Engineer: The target is a SecDF P1 head subdomain domain-containing protein from Gammaproteobacteria.

Target sequence: MKRSIPFLFASLLAACAGEPPTIPQHSFDVHTLAERPSASTRTLADPQGKAVLVTTQPTLTQHDVQQAQLASVADGKPAVQVQFTPDASLRLAHLTREAQGKALAVVIDGQLRLLPKVDHPLTDGRVLLQGFASQVEAETLVRRLNELRDVPVQPEQKSGGQP

Starting binder: SIRSSEYTDKNGTEYEILVSKDGKYLWVAIYDDETKELYVVKYDLKTKKILKVKLYLFLNGVYPKRKYDGKELKLFYKIIKAVIKKFGL

Modelled complex:
């Protein structure tokens, strides 16, 4: 009966299951939604605590942002227009063509903050982000994305120039 | 501004392209539906050289395994030539 020492792997399970990814300061990531759990998916909680299944790796990150700016929308609510680099704009166009009729998962500082609906492919490299909790949140994101865009990610990389 | 277009070649293969506002650069996205790999190729329209190739595993988000090899490079130039002809670039 001593073959049943059930706590042997409890710490491993807690580390694997309960370990949030390291939250990088000033992160902005775009993931696709997934329909089925797999080794390449993970679960995030939306702002209401609802479980959302996403791809583990983002399709776009803060390093793909060319610039961001505050936007005016008709109801006066805070919004951010994000312009991606040309390379990332092609990925966005492909992503939104495949995801038409679904949503994207926008993860800010490791938290799923926005689920913009994709009604049509986004072919101009721009995403209008809405649903911020406050004007300050939107302003903070704009400042961070523009500042992060100016800082090299990997100085040892041969292709340090962006297009 | 950057112009995005979808192009289908005679084999039914689909490409997405962008041309820079100044007309200097062409980007071509090449998607292999069997492998779920997306290549993004940057090409200089004046020097006629590929400047950069990035590989993405679109659905799994895996890091690019490498930029390209000589066989892939030859294929990218062939695709770019067809795109240039199709769009009059």

All structures and effects on binding here are computed, not measured.

The first trial makes K52Q and Y56N in the binder. K52 has no stable contact, while Y56 hydrogen-bonds to target D87 and R91. What happens?

Analyst: The pair is predicted to impair binding severely and is dropped. N56 still touches target R91, but the hydrogen bonds disappear and the binder shifts. Asparagine may be too small to replace the ring.

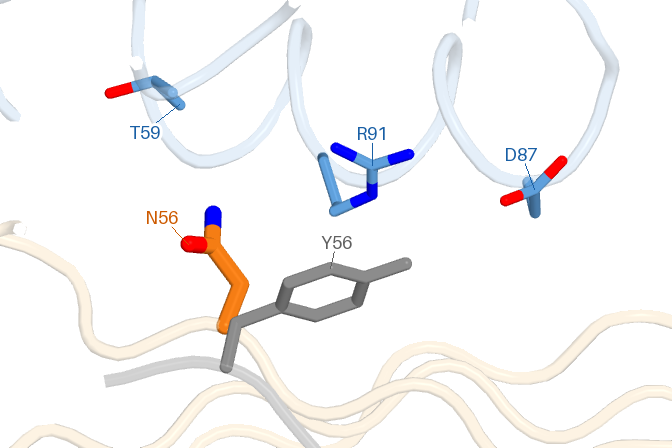
Y56N near target T59, D87 and R91, with the old side chain gray, the new one orange and target residues blue. These views use one predicted model apiece and draw its polar contacts as dashes; only those that persist from model to model count as bonds in the text.

Engineer: What about F58R? The phenylalanine lies against target H94, L95 and E98.

Analyst: It is predicted to improve binding and gives the new working design. R58 forms a salt bridge with target E98, and the binder moves, bringing its Y63 against target R91. Either could explain the gain.

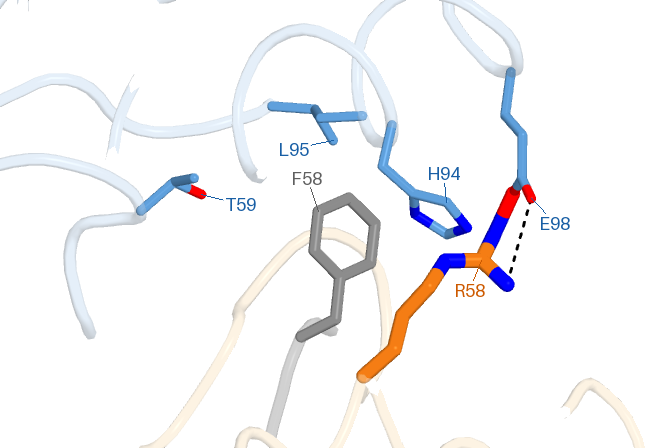
F58R near target T59, H94, L95 and E98.

Engineer: And R58K, at that salt bridge?

Analyst: The prediction is severely damaging, so arginine stays. K58 finds no lasting partner, and the shifted binder loses contacts with target T55, T59 and D87. Positive charge alone seems insufficient; arginine's reach may matter.

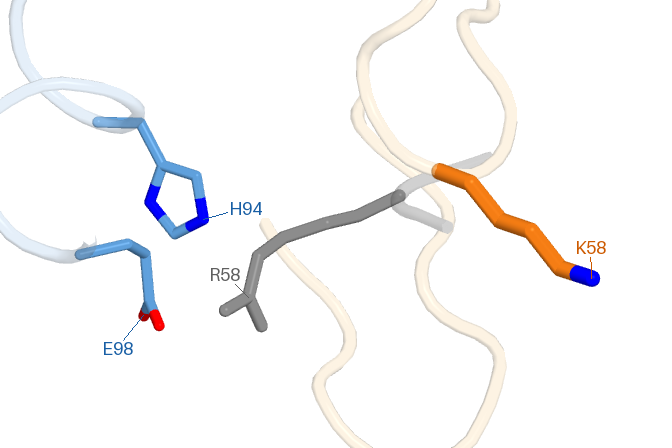
R58K beside target H94 and E98.

Engineer: Next is E16K, on strand 2. The glutamate touches target A93 and pairs with R97.

Analyst: This is predicted to impair binding greatly and is discarded. K16 keeps only the contact with target A93, probably turning attraction to R97 into repulsion.

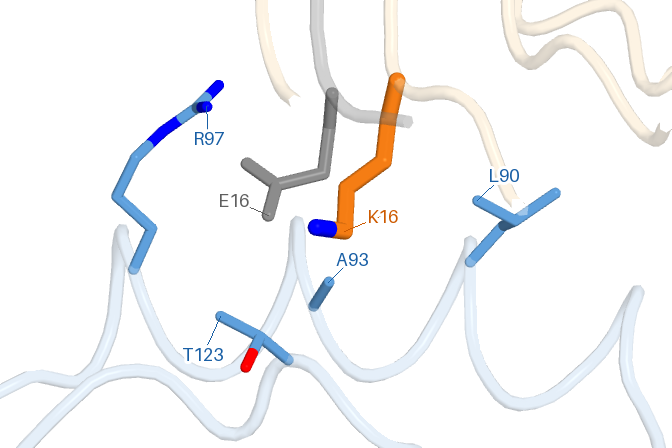
E16K near target L90, A93, R97 and T123.

Engineer: How about R58E with Y63R? R58 pairs with target E98, while Y63 rests on target R91, H94 and L95, hydrogen-bonding to the latter two.

Analyst: Together they are predicted to be very damaging, and neither is kept. The binder shifts, and both positions lose their contacts. Repulsion from target E98 and loss of the ring could each contribute.

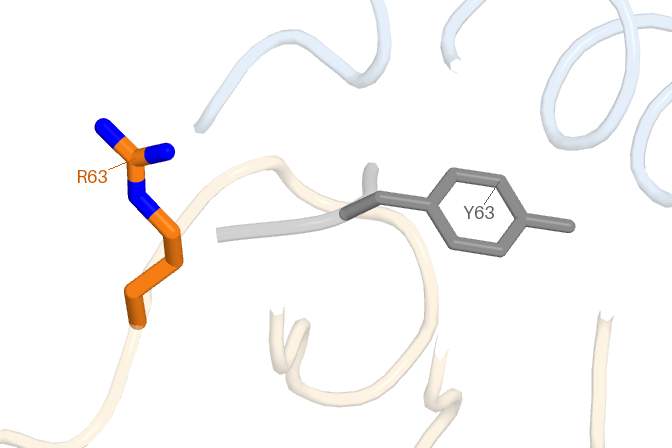
Y63R, with the old binder overlaid on the new pose and no target residue close enough to draw.

Engineer: Now K54I, R58F and P64E. K54 touches target D87, R58 has its salt bridge, and P64 has no regular partner.

Analyst: The combination is predicted to be advantageous and becomes the working design. I54 still meets target D87, and F58 lies on H94 and L95. Binder W27 also reaches target D87, and binder Y63 bonds to target R91's backbone. Since arginine beat phenylalanine earlier, the preference at 58 may depend on the pose or the accompanying edits.

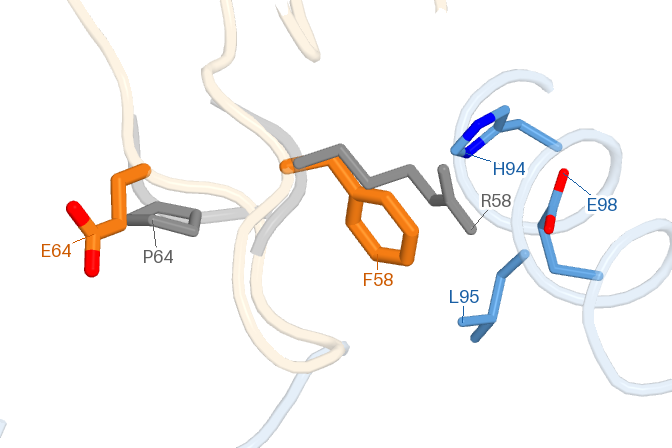
R58F and P64E with target H94, L95 and E98.

Engineer: What of V40R and F58L? V40 sits against target D87, and F58 against target H94 and L95.

Analyst: They are predicted to impair binding drastically and are rejected. No reliable bound arrangement emerges. Arginine may crowd the interface, or leucine may cover the target helix poorly.

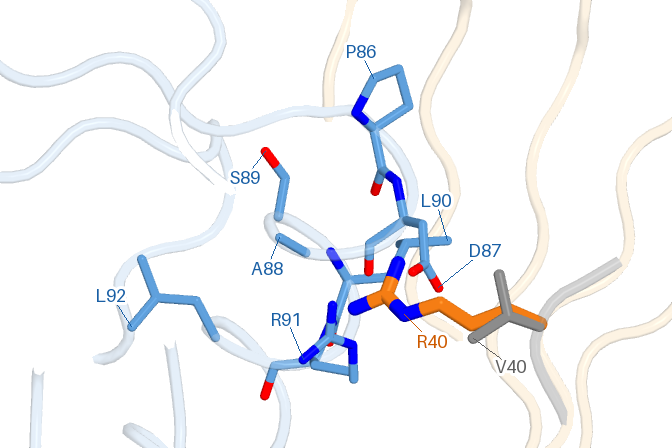
V40R overlaid on the earlier pose, near target P86, D87, L90 and R91.

Engineer: The next trial combines E16Y and A29G. E16 contacts target A93 and pairs with R97; A29, on strand 3, touches target L90.

Analyst: Binding is predicted to improve, so both enter the working design. Y16 spreads over target A93, H94 and R97, while G29 only grazes L90. Binder T8 gains a hydrogen bond to target R97. Broader packing plausibly outweighs the lost salt bridge.

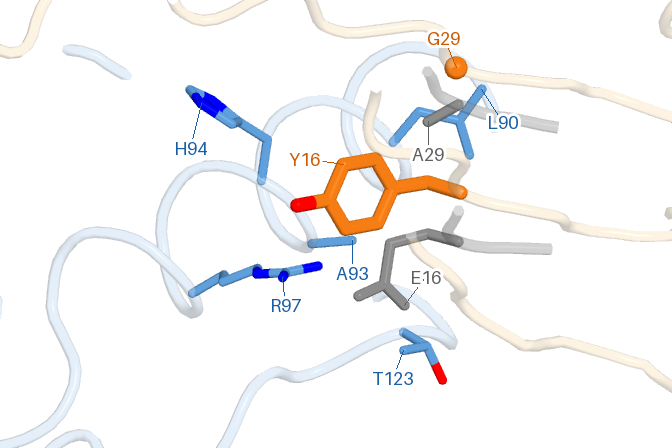
E16Y and A29G near target L90, A93, H94 and R97.

Engineer: Then E14Y, W27Y and V53A? E14 touches target R97 near the like-charged E98, W27 covers target P86, D87 and L90, and V53 has no stable contact.

Analyst: They are predicted to be tolerated, with no gain, so the working design stands. Y14 still meets target R97, and Y27 retains P86 and L90, though binder T8 loses its hydrogen bond. A smaller ring seems adequate at 27.

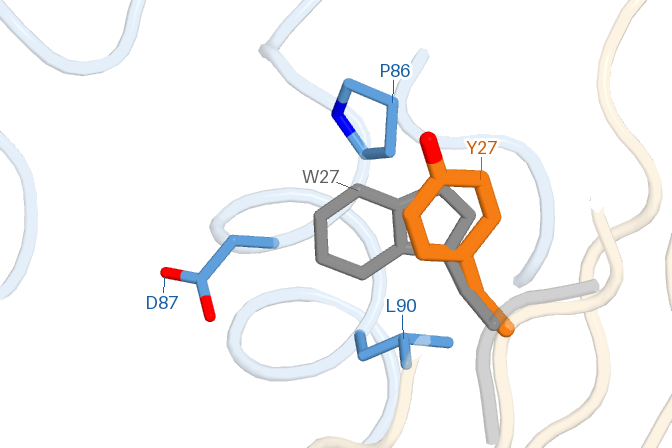
W27Y beside target P86, D87 and L90.

Engineer: Consider E6V, K21R and K52Q. E6 pairs with target R97 and touches P121 and T123. K21 brushes target Q67, and K52 lacks a partner.

Analyst: Predicted binding is essentially unchanged, and none is adopted. V6 rests against target R97 and T123, perhaps offsetting the lost salt bridge. R21 approaches the like-charged target R126, and Q52 stays unengaged.

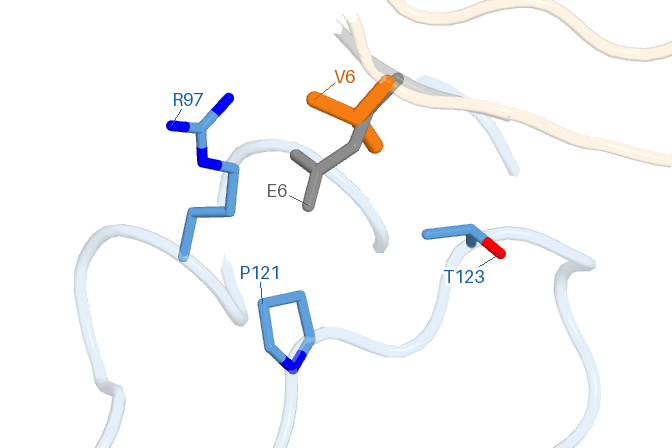
E6V near target R97, P121 and T123.

Engineer: What does G29A do alone, where glycine grazes target L90?

Analyst: It is predicted to be neutral, so glycine stays. A29 regains contact with target L90 as binder V40 loses it. This points to E16Y as the source of the earlier gain.

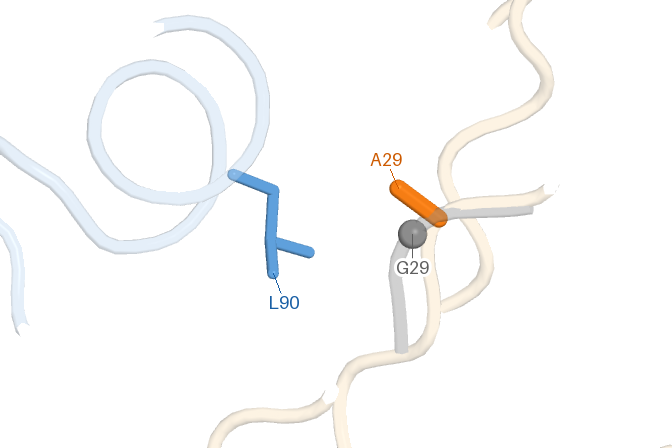
G29A beside target L90.

Engineer: And G29A with Y16E and N60D? Y16 covers target A93, H94 and R97, while loop residue N60 skims target T55 and S40.

Analyst: That set is predicted to impair binding and is dropped. E16 regains its salt bridge but leaves target H94, and binder T8 loses its bond to R97. A29 meets target L90, and D60 remains peripheral. Losing tyrosine is the likely cause, though N60D may contribute.

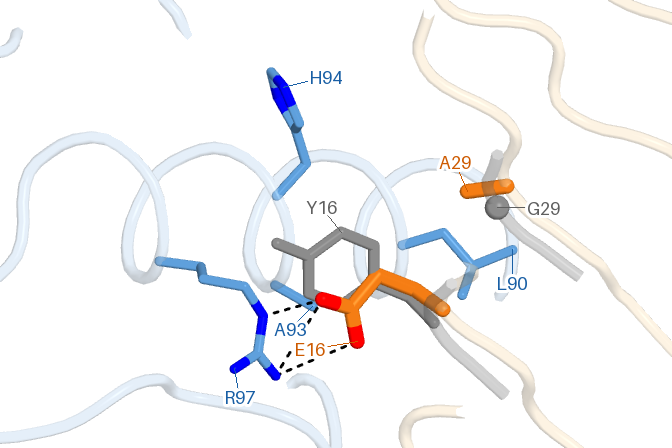
Y16E and G29A near target L90, A93, H94 and R97.

Engineer: Next come E14Q, I17H and W27V. E14 touches target R97, I17 brushes target L90 and T123, and W27 spans target P86, D87 and L90.

Analyst: These are predicted to be tolerated but are not carried forward. Q14 and H17 keep similar contacts, while V27 holds only target L90. Binder Y16 and L18 also settle onto that leucine, possibly compensating.

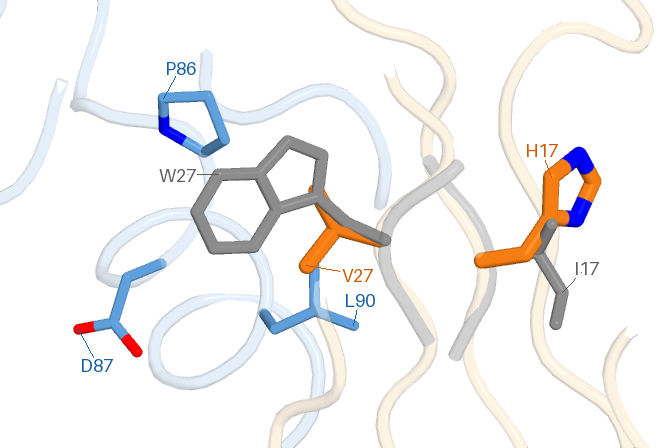
W27V and I17H with target P86, D87 and L90.

Engineer: What about E6D, L51A and Y56F? E6 pairs with target R97, L51 has no lasting contact, and Y56 hydrogen-bonds to target D87 and R91.

Analyst: Little change in binding is predicted, so the working design remains. D6 touches only target T123, A51 stays unengaged, and F56 leans on target R91 without hydrogen bonds. Given the Y56N trial, the ring probably matters more than its hydroxyl.

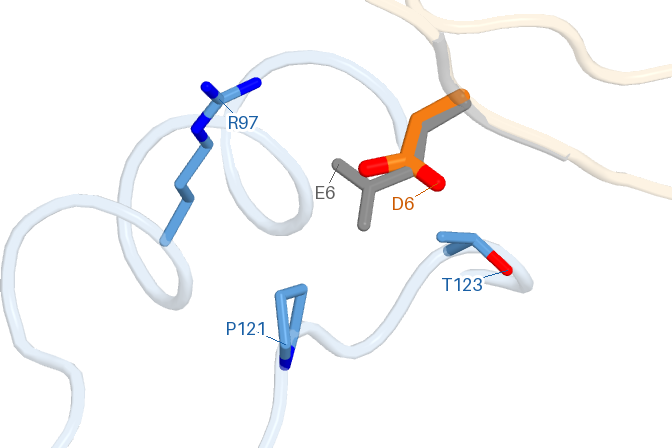
E6D near target R97, P121 and T123.

Engineer: Now S4D, K21E and G29Y. S4 hydrogen-bonds to target T123; K21 and G29 lightly touch target Q67 and L90, respectively.

Analyst: The trio is predicted to be highly damaging and is discarded. There is no dependable pose to interpret, but tyrosine may not fit where glycine and alanine do.

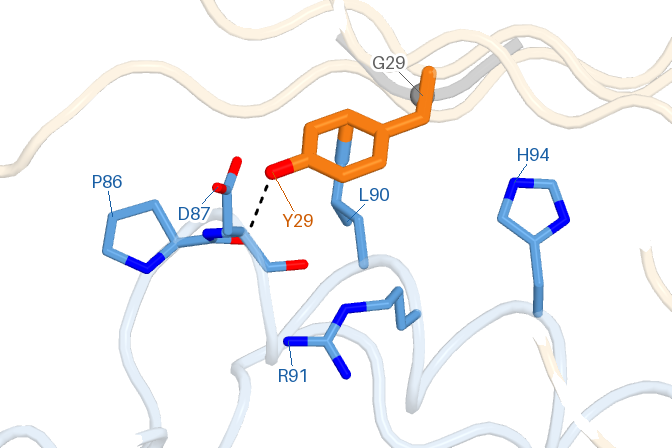
G29Y among target P86, D87, L90, R91 and H94.

Engineer: How do the loop edits N60V and Y68K fare? N60 skims target S40 and T55. Y68 rests on target S159 and shares a backbone hydrogen bond with G160.

Analyst: They are predicted to impair binding sharply, and neither stays. The binder's placement becomes uncertain. Losing tyrosine's packing could be responsible, as could valine straining its loop.

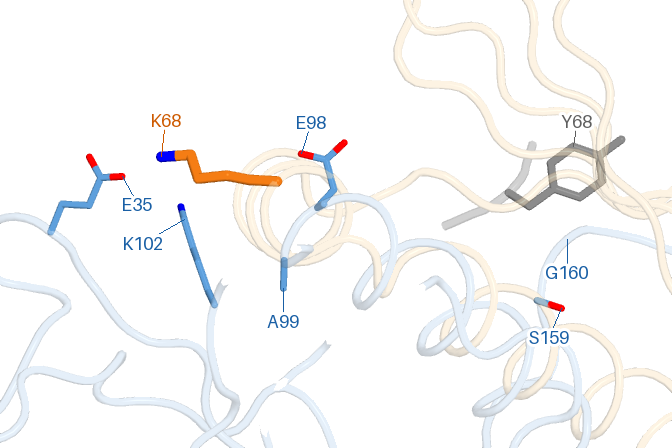
Y68K overlaid on the earlier pose, near target E98, K102, S159 and G160.

Engineer: And E14K with Y16F? E14 touches target R97 near E98, and Y16 covers target A93, H94 and R97.

Analyst: Both are predicted to be tolerated, without displacing the working design. K14 only grazes target R97 and E98, while F16 keeps A93 and H94. Again, the hydroxyl appears dispensable.

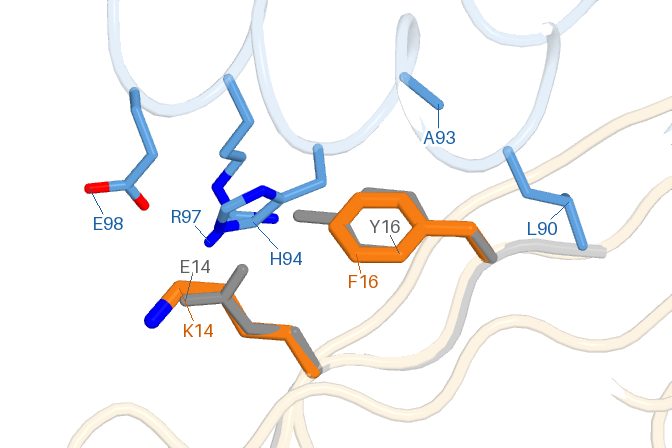
Y16F and E14K near target A93, H94, R97 and E98.

Engineer: What about K21L, G29Y and V62H? K21 and G29 brush target Q67 and L90, and V62 lies against target Q57.

Analyst: The prediction is severely damaging, with no trustworthy pose, so they are rejected. Both trials containing G29Y end this way, suggesting crowding, although neither isolates it.

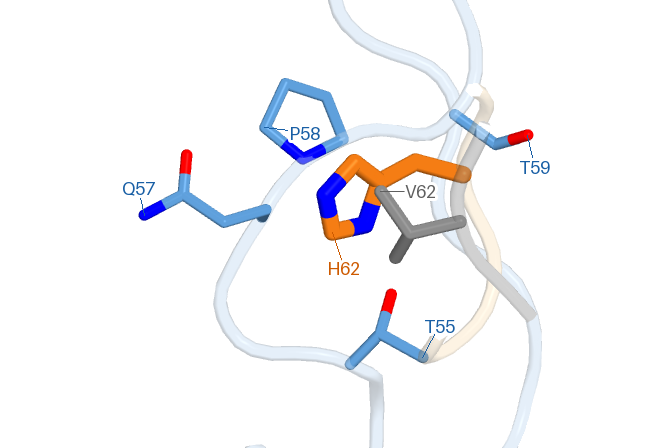
V62H overlaid on the earlier pose, near target T55, Q57, P58 and T59.

Engineer: Which design is best overall?

Analyst: The working design carrying E16Y, A29G, K54I and P64E, which is predicted to bind far better than the start: SIRSSEYTDKNGTEYYILVSKDGKYLWVGIYDDETKELYVVKYDLKTKKILKVILYLFLNGVYEKRKYDGKELKLFYKIIKAVIKKFGL

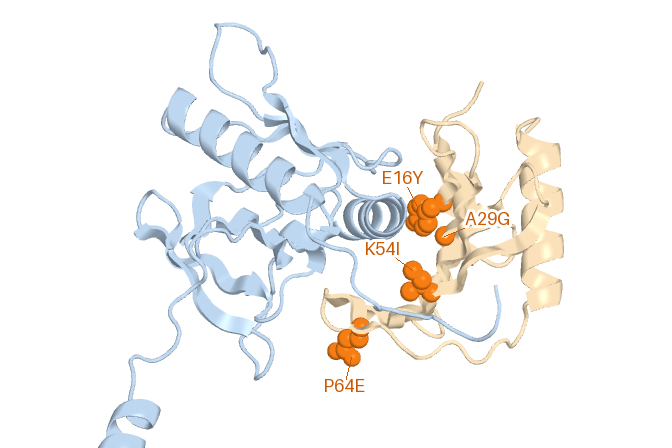
The final complex, with the target pale blue, the binder pale orange and side chains that differ from the start as orange spheres.

Engineer: What does this target want from a binder?

Analyst: The predictions favor a sheet presenting aromatic rings to the target helix from P86 to E98. Binder position 16 takes tyrosine or phenylalanine against target A93 and H94, as does 56 against target R91. Binder F58 and Y63 cover target H94 and L95, though arginine at 58 can instead pair with E98. Position 29 is best kept small, while 6, 14 and 27 are more forgiving.

They disfavor lysine at 16 or 58. With less certainty, because the edits came in groups, they also argue against bulk at 29, arginine at 40, glutamate at 58, and removing the rings at 56, 63 or 68.